# A nanobody against a viral HicA family toxin

Target, a viral HicA family toxin of a type II toxin-antitoxin system: MKTDKAIEKMRRNKRNWTIPKLKVIAARCGISCVSNGSTHHVFRLEGVVEHLSIPFNGKDIHPDYITKFLRLIDKATGEK

Starting nanobody (VHH): EVQLVESGGGLVQAGGSLRLSCVASGITIDNRRLAWYRQPPGNERDWVATIYRSTIFYADSVKGRFTVSRDNAKNTLYLQMNSLEPEDTATYYCWDFRKKIWGQGTLVTVSS

Modelled complex:
């Protein structure tokens, strides 16, 4: 049941997340990630028009992107 | 009533293979987001694989060894496990993201 520990942590604190961490969470939820020439990472849920493009780096991701990532997770897991 | 029932677990020697089944009722698995998880003895459940529509995602620890498939006619999700190792010993569960339900689990024991 507690497969959402990382997601719950992310909801409480949107800092200190990196692309590799997001890729793992996305895969668990059935969300694909494609890199656009190393400049952007595009998270996409099949059958959903919205996608999330996050700029490249090995650094922490700006919290605004984490908010958007959580919305995509909510769609993938059936949250309203 | 929605139900998931896992089967196919058992005792197998390292290097061996098993195929697990998850039979669904009350839902149709076609294009549905479903996952396999496993719970090693005394540990938390670990993600194994997720299937959604035509795409399958695997945990790094099982890539190349495990394969997920579905048979829509039998409303069944499969997990083919090859090259089994003692660390694969766990109770395996299927998970439905929409209904947020688990099956009862099927025990896989891999002996060295």
């Amino acid at each position: 049941m507690k497969t959402d520990k990382a997601i719950e942590k992310m909801r409480r604190n949107k800092r200190n997340w990196t692309i590799p961490k997001l890729k793992v969470i996305a895969a668990r939820c059935g969300i694909s990630c494609v890199s656009n020439g190393s400049t952007h990472h595009v998270f996409r849920l099949e059958g959903v028009v919205e996608h999330l493009s996050i700029p490249f780096n090995g650094k922490d991701i700006h919290p605004d992107y984490i908010t958007k990532f959580l919305r995509l997770i909510d769609k993938a897991t059936g949250e309203k | 009533e929605v139900q998931l029932v896992e089967s196919g677990g058992g005792l197998v020697q390292a290097g061996g293979s098993l195929r697990l089944s998850c039979v669904a009722s009350g839902i149709t698995i076609d294009n549905r987001r479903l996952a396999w998880y496993r719970q090693p003895p005394g540990n938390e459940r670990d993600w194994v694989a997720t299937i959604y529509r035509s795409t399958i995602f695997y945990a790094d620890s099982v890539k190349g060894r495990f394969t997920v498939s579905r048979d829509n006619a039998k409303n069944t999700l499969y997990l083919q496990m090859n090259s089994l190792e003692p660390e694969d010993t766990a109770t395996y569960y299927c998970w439905d993201f929409r209904k947020k339900i688990w099956g009862q689990g099927t025990l896989v024991t891999v002996s060295s």

The site comprised the target's helical segments Ala27 to Cys29 and Ala76 to Thr77, the stretch from Gly30 to Ser32, the Leu45 and Glu46 loop, and the amino terminus. Numbering is sequential along each chain and follows no antibody scheme. All structures and effects on binding were computed, not measured.

## CDR1 and CDR2 at the target's helix ends and loops

The first variant put tryptophan in place of both Arg33 in CDR1 and Thr50 in CDR2, and was predicted to weaken binding greatly. Arg33 had hydrogen-bonded to the target backbone at Cys29 and Ala76, and Thr50 at Arg28. No reliable complex emerged, perhaps because two indole rings could not fit so close to the main chain. The starting sequence remained the working design.

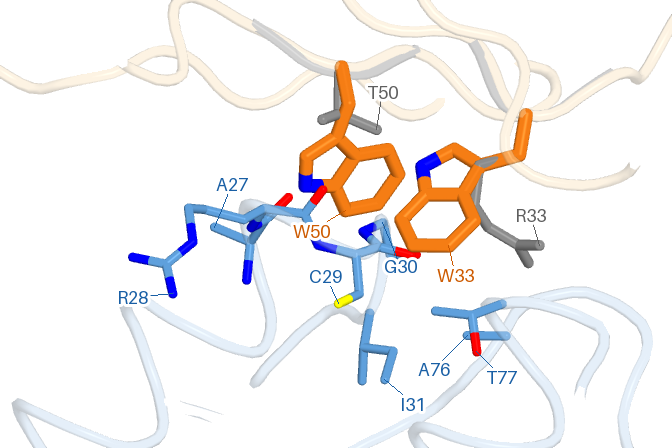
Tryptophans at binder positions 33 and 50, overlaid on the earlier pose near target Arg28, Cys29 and Ala76, with old side chains gray, new ones orange and target residues blue. These views use one predicted model apiece and draw its polar contacts as dashes; some don't hold up in repeat predictions, and the text doesn't count them.

With serine in place of Thr55 and valine in place of Phe57, both in CDR2, predicted affinity was far lower. Thr55 had only grazed target Glu46, whereas the Phe57 ring had covered target Ala27, Gly30, Ile31 and Ser32. The ring seemed the greater loss, although the variant's placement was uncertain.

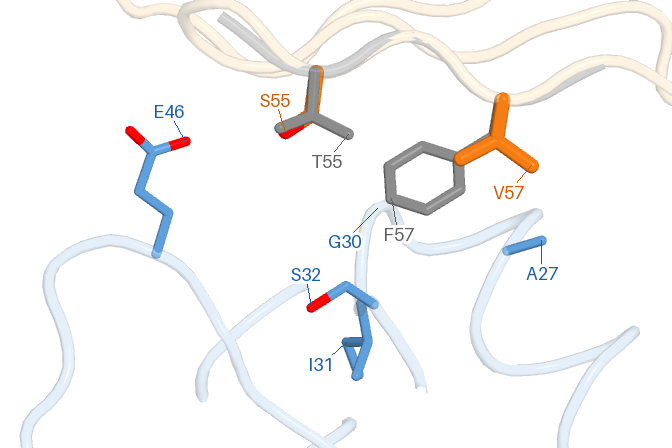
Binder Ser55 and Val57, overlaid on the earlier pose near target Ala27, Ile31 and Glu46.

Phenylalanine in place of Tyr52 in CDR2 left predicted affinity about the same. The ring still lay against target Leu45 and Glu46, so the lost hydrogen bond to the Glu46 backbone appeared dispensable.

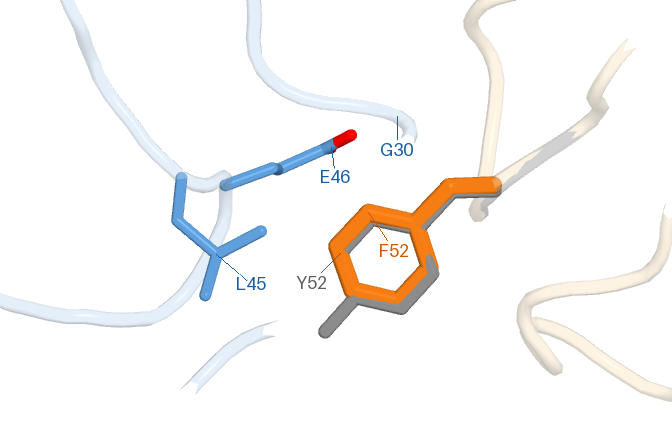
Phenylalanine in place of Tyr52, beside target Leu45 and Glu46.

Glutamine in place of Arg53 and asparagine in place of Thr55, both in CDR2, made little difference to predicted binding. Gln53 rested on target Glu46 as arginine had, and Asn55 added a hydrogen bond to it. A positive charge did not seem essential there.

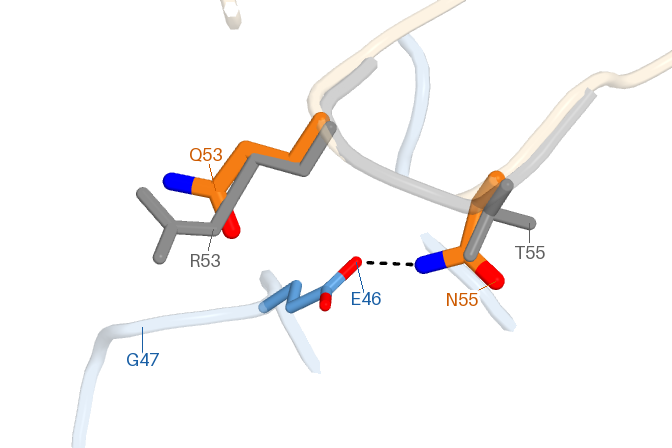
Binder replacements Gln53 and Asn55, near target Glu46 and Gly47.

Tyrosine in place of Arg33 was about level by the score. It kept the hydrogen bond to target Cys29 and lay against Cys29, Ala76 and Thr77, but bonds to the target backbone at Ala76, Glu46 and Thr77 disappeared. Added packing may have offset those losses.

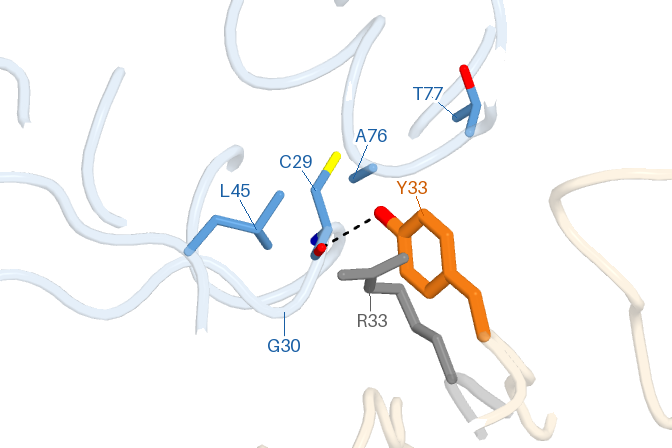
Tyrosine in place of Arg33, near target Cys29, Ala76 and Thr77.

Isoleucine in place of Thr50 was predicted to impair binding severely, and gave no dependable pose. Isoleucine branches like threonine but is larger and has no hydroxyl to offer the backbone of target Arg28. The position probably needed a small polar group.

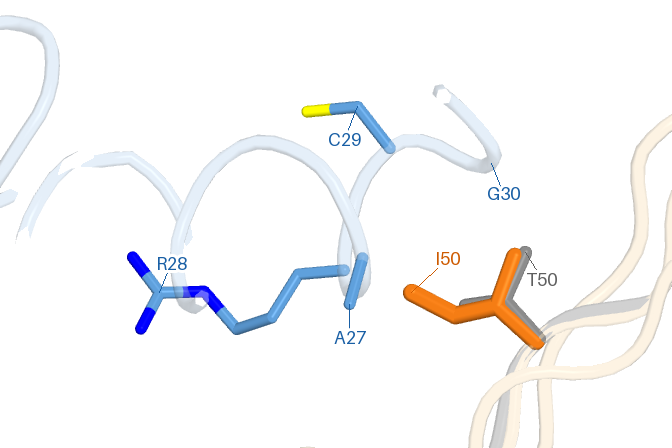
Isoleucine in place of Thr50, overlaid on the earlier pose near target Arg28 and Cys29.

A variant with phenylalanine in place of Tyr52 and valine in place of Phe57 was far inferior by the score. Its contacts could not be assigned, but Phe52 alone had been harmless, which cast suspicion on the valine.

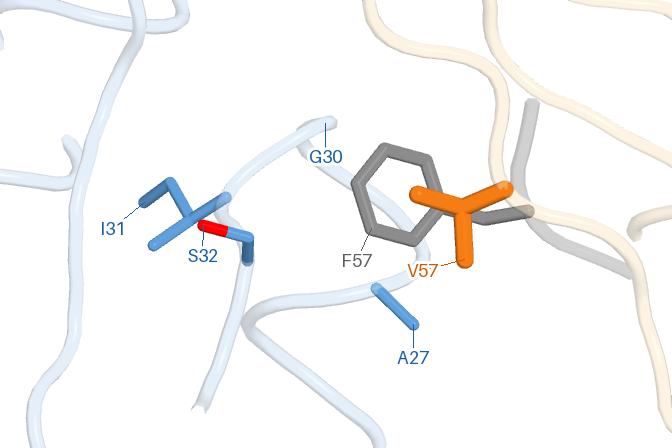
Valine in place of Phe57, near target Ala27 and Gly30 to Ser32.

Phenylalanine in place of Tyr52, paired with serine in place of Arg53, lowered predicted affinity. The binding geometry was unresolved. Serine may have been too short to reach target Glu46 as arginine and glutamine had, though it was not tested alone.

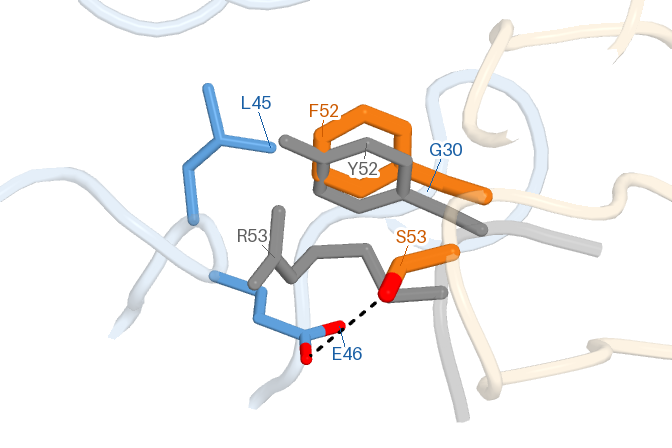
Binder replacements Phe52 and Ser53, near target Leu45 and Glu46.

Valine in place of Phe57, by itself, was predicted to weaken binding greatly. This single replacement sufficed to leave the nanobody without a convincing position, presumably because valine could not span the target surface from Ala27 to Ser32 as a flat ring did.

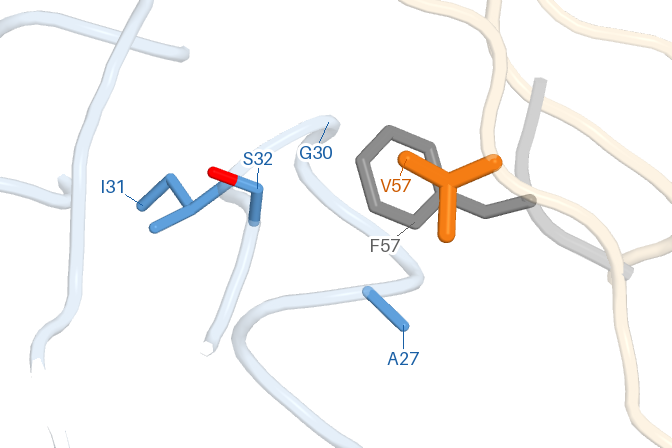
Valine at binder position 57, with target Ala27, Gly30, Ile31 and Ser32.

In CDR1, valine in place of Ile29 and serine in place of Asp30 left predicted binding essentially unchanged. Neither position touched the target consistently, before or after. Hydrogen bonds elsewhere, to the target backbone at Glu46 and Thr77, were lost without evident cost. The working design was still the starting sequence.

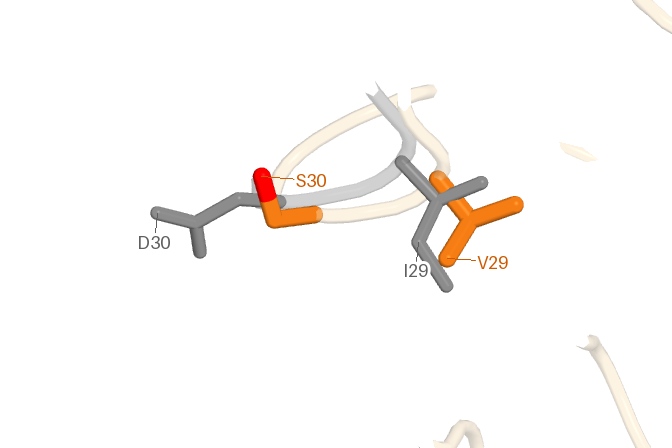
Binder replacements Val29 and Ser30, with no target residue close enough to draw.

Proline in place of Arg33 was predicted to strengthen binding greatly. Proline stayed against target Ala76 but gave up arginine's hydrogen bonds. Binder Arg98 in CDR3 now bonded to the backbone of target Ala76 and leaned on Thr77, and binder Thr50 settled against target Arg28. Contacts from binder Trp47 to target Ala27 and from binder Lys100 to the target's Thr77 backbone lapsed. The compact ring may have made room for CDR3 or stiffened the end of CDR1, though the contacts alone did not explain so large a gain. This variant became the working design.

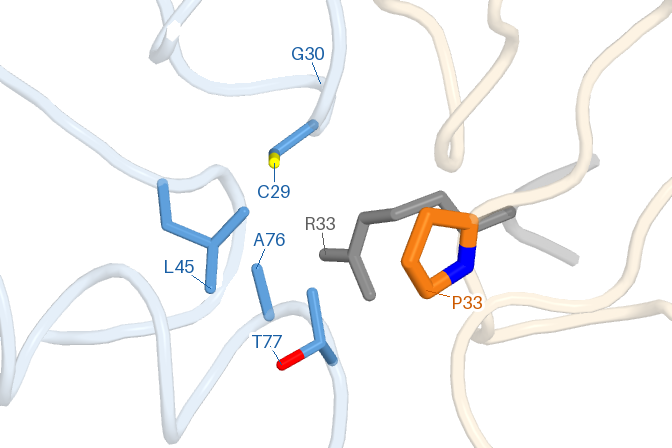
Proline in place of Arg33, near target Cys29, Ala76 and Thr77.

On this background, phenylalanine in place of Tyr52 with valine in place of Phe57 was predicted to impair binding. Val57 reached only target Ala27, leaving Gly30 to Ser32 uncovered, and Phe52 kept only target Leu45. New hydrogen bonds from binder Arg53 and Thr55 to target Glu46 apparently could not repay the lost packing.

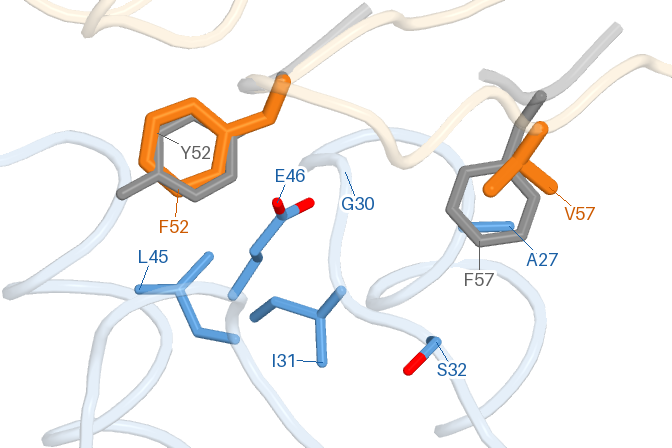
Binder replacements Val57 and Phe52, near target Ala27, Ile31, Leu45 and Glu46.

## CDR3 and CDR2 across the site

Tyrosine in place of Lys100 in CDR3 gave lower predicted affinity. In the working design, the lysine formed a salt bridge with target Glu79. Tyrosine hydrogen-bonded to that glutamate and touched target Lys2 and Thr3, which suggested that the charge pair was worth more than the extra surface.

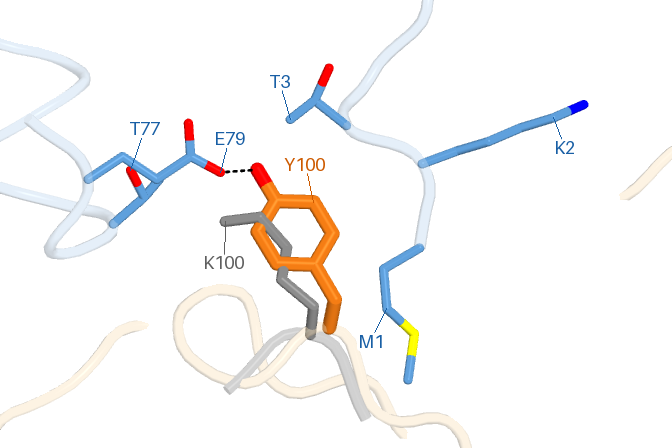
Tyrosine in place of Lys100, near target Lys2, Thr3 and Glu79.

Phenylalanine in place of Tyr52, now as the only change to the Pro33 design, had no appreciable effect on predicted binding. The ring held target Leu45 but let go of Glu46, which gained hydrogen bonds from binder Arg53 and Thr55. This again implicated valine in the earlier paired replacement.

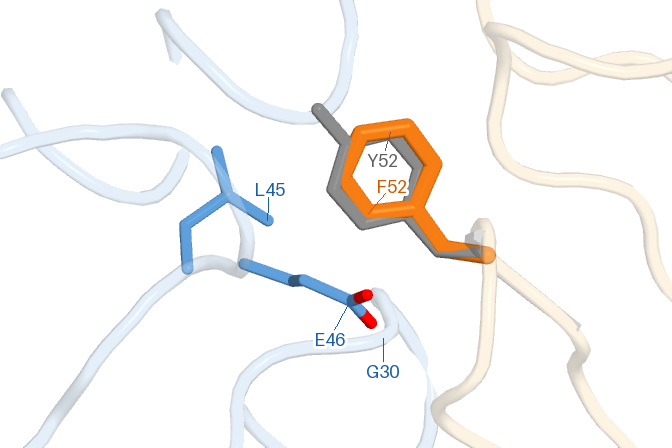
Phenylalanine at binder position 52, with target Gly30, Leu45 and Glu46.

Tryptophan in place of Thr55 was roughly equal to the working design by the score. Threonine had by then been hydrogen-bonding to target Glu46. Tryptophan bonded to it through the main chain and spread over target Ser32, Arg44, Leu45 and Glu46, while binder Tyr52 lost its hold on that glutamate. One set of contacts seemed to have been traded for another, and threonine was retained.

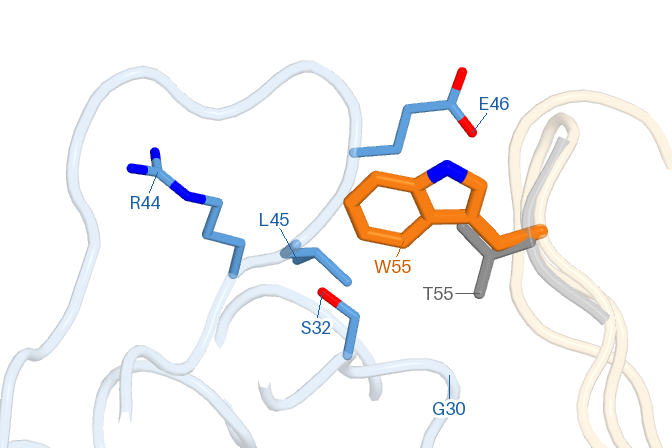
Tryptophan in place of Thr55, near target Ser32, Arg44, Leu45 and Glu46.

Leucine in place of Thr50, together with serine in place of Arg98, was predicted to weaken binding sharply. No trustworthy pose remained. Thr50 had bonded to the target backbone at Arg28 and Arg98 at Ala76. The isoleucine result made leucine a likely cause, but serine could have contributed.

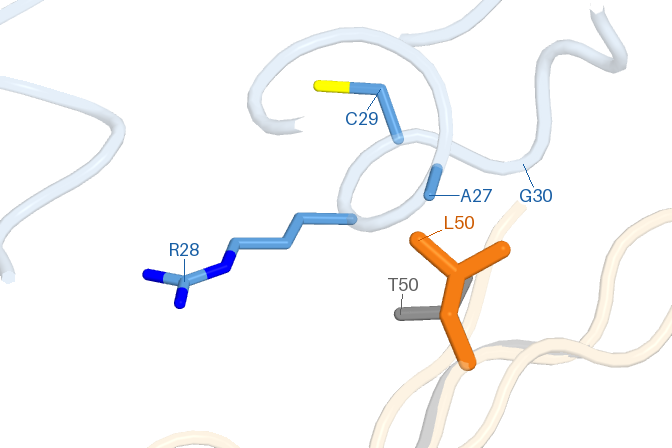
Leucine in place of Thr50, overlaid on the earlier pose near target Arg28 and Cys29.

Serine in place of Asp30, together with tyrosine in place of Arg98, was predicted to improve binding. Ser30 made no lasting contact, and Tyr98 lay on target Thr77 and Gly78 without arginine's hydrogen bond to Ala76. Binder Tyr52 lost its bond to target Glu46 but gained packing on Gly30 and on Ala76, which binder Pro33 no longer touched. Binder Trp47 returned to target Ala27. A closer overall fit may explain the gain, but neither replacement could be credited alone. Both were kept.

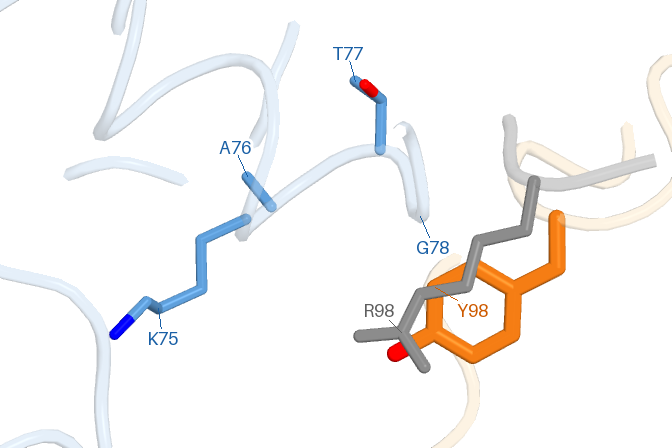
Tyrosine in place of Arg98, near target Ala76, Thr77 and Gly78.

## The whole interface

The best design carried Ser30, Pro33 and Tyr98. It was far superior to the start by the score, and its interface was modelled with confidence.

Its sequence: EVQLVESGGGLVQAGGSLRLSCVASGITISNRPLAWYRQPPGNERDWVATIYRSTIFYADSVKGRFTVSRDNAKNTLYLQMNSLEPEDTATYYCWDFYKKIWGQGTLVTVSS

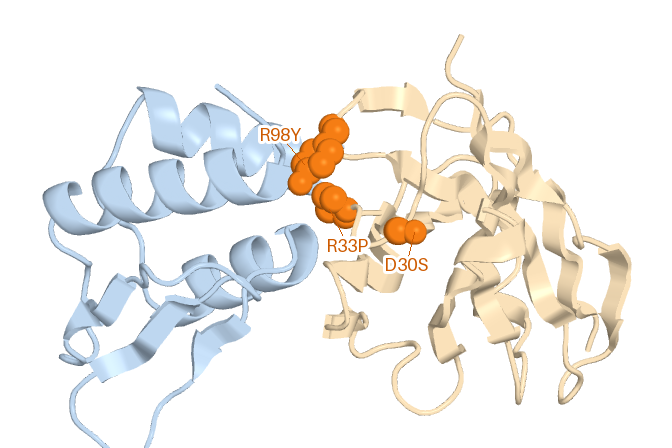
The final complex, with the target pale blue, the binder pale orange and the side chains that differ from the start as orange spheres.

The predictions favored a binder anchored through CDR2, with small, polar Thr50 at the backbone of target Arg28 and aromatic Phe57 across target Ala27 and Gly30 to Ser32. They preferred proline at binder position 33 and a positive charge at 100, opposite target Glu79. Tyr98, favored in company with Ser30, joined binder Phe97 on target Thr77. Binder Trp47 covered target Ala27 and Arg28, and binder Tyr37, Trp95 and Trp102 met target Met1, though these residues were never varied.

The region facing target Leu45 and Glu46 was more permissive, accepting tyrosine or phenylalanine at binder position 52, arginine or glutamine at 53, and even tryptophan at 55. The predictions argued against larger hydrophobic residues at 50, valine at 57, tyrosine at 100 and, less certainly, serine at 53.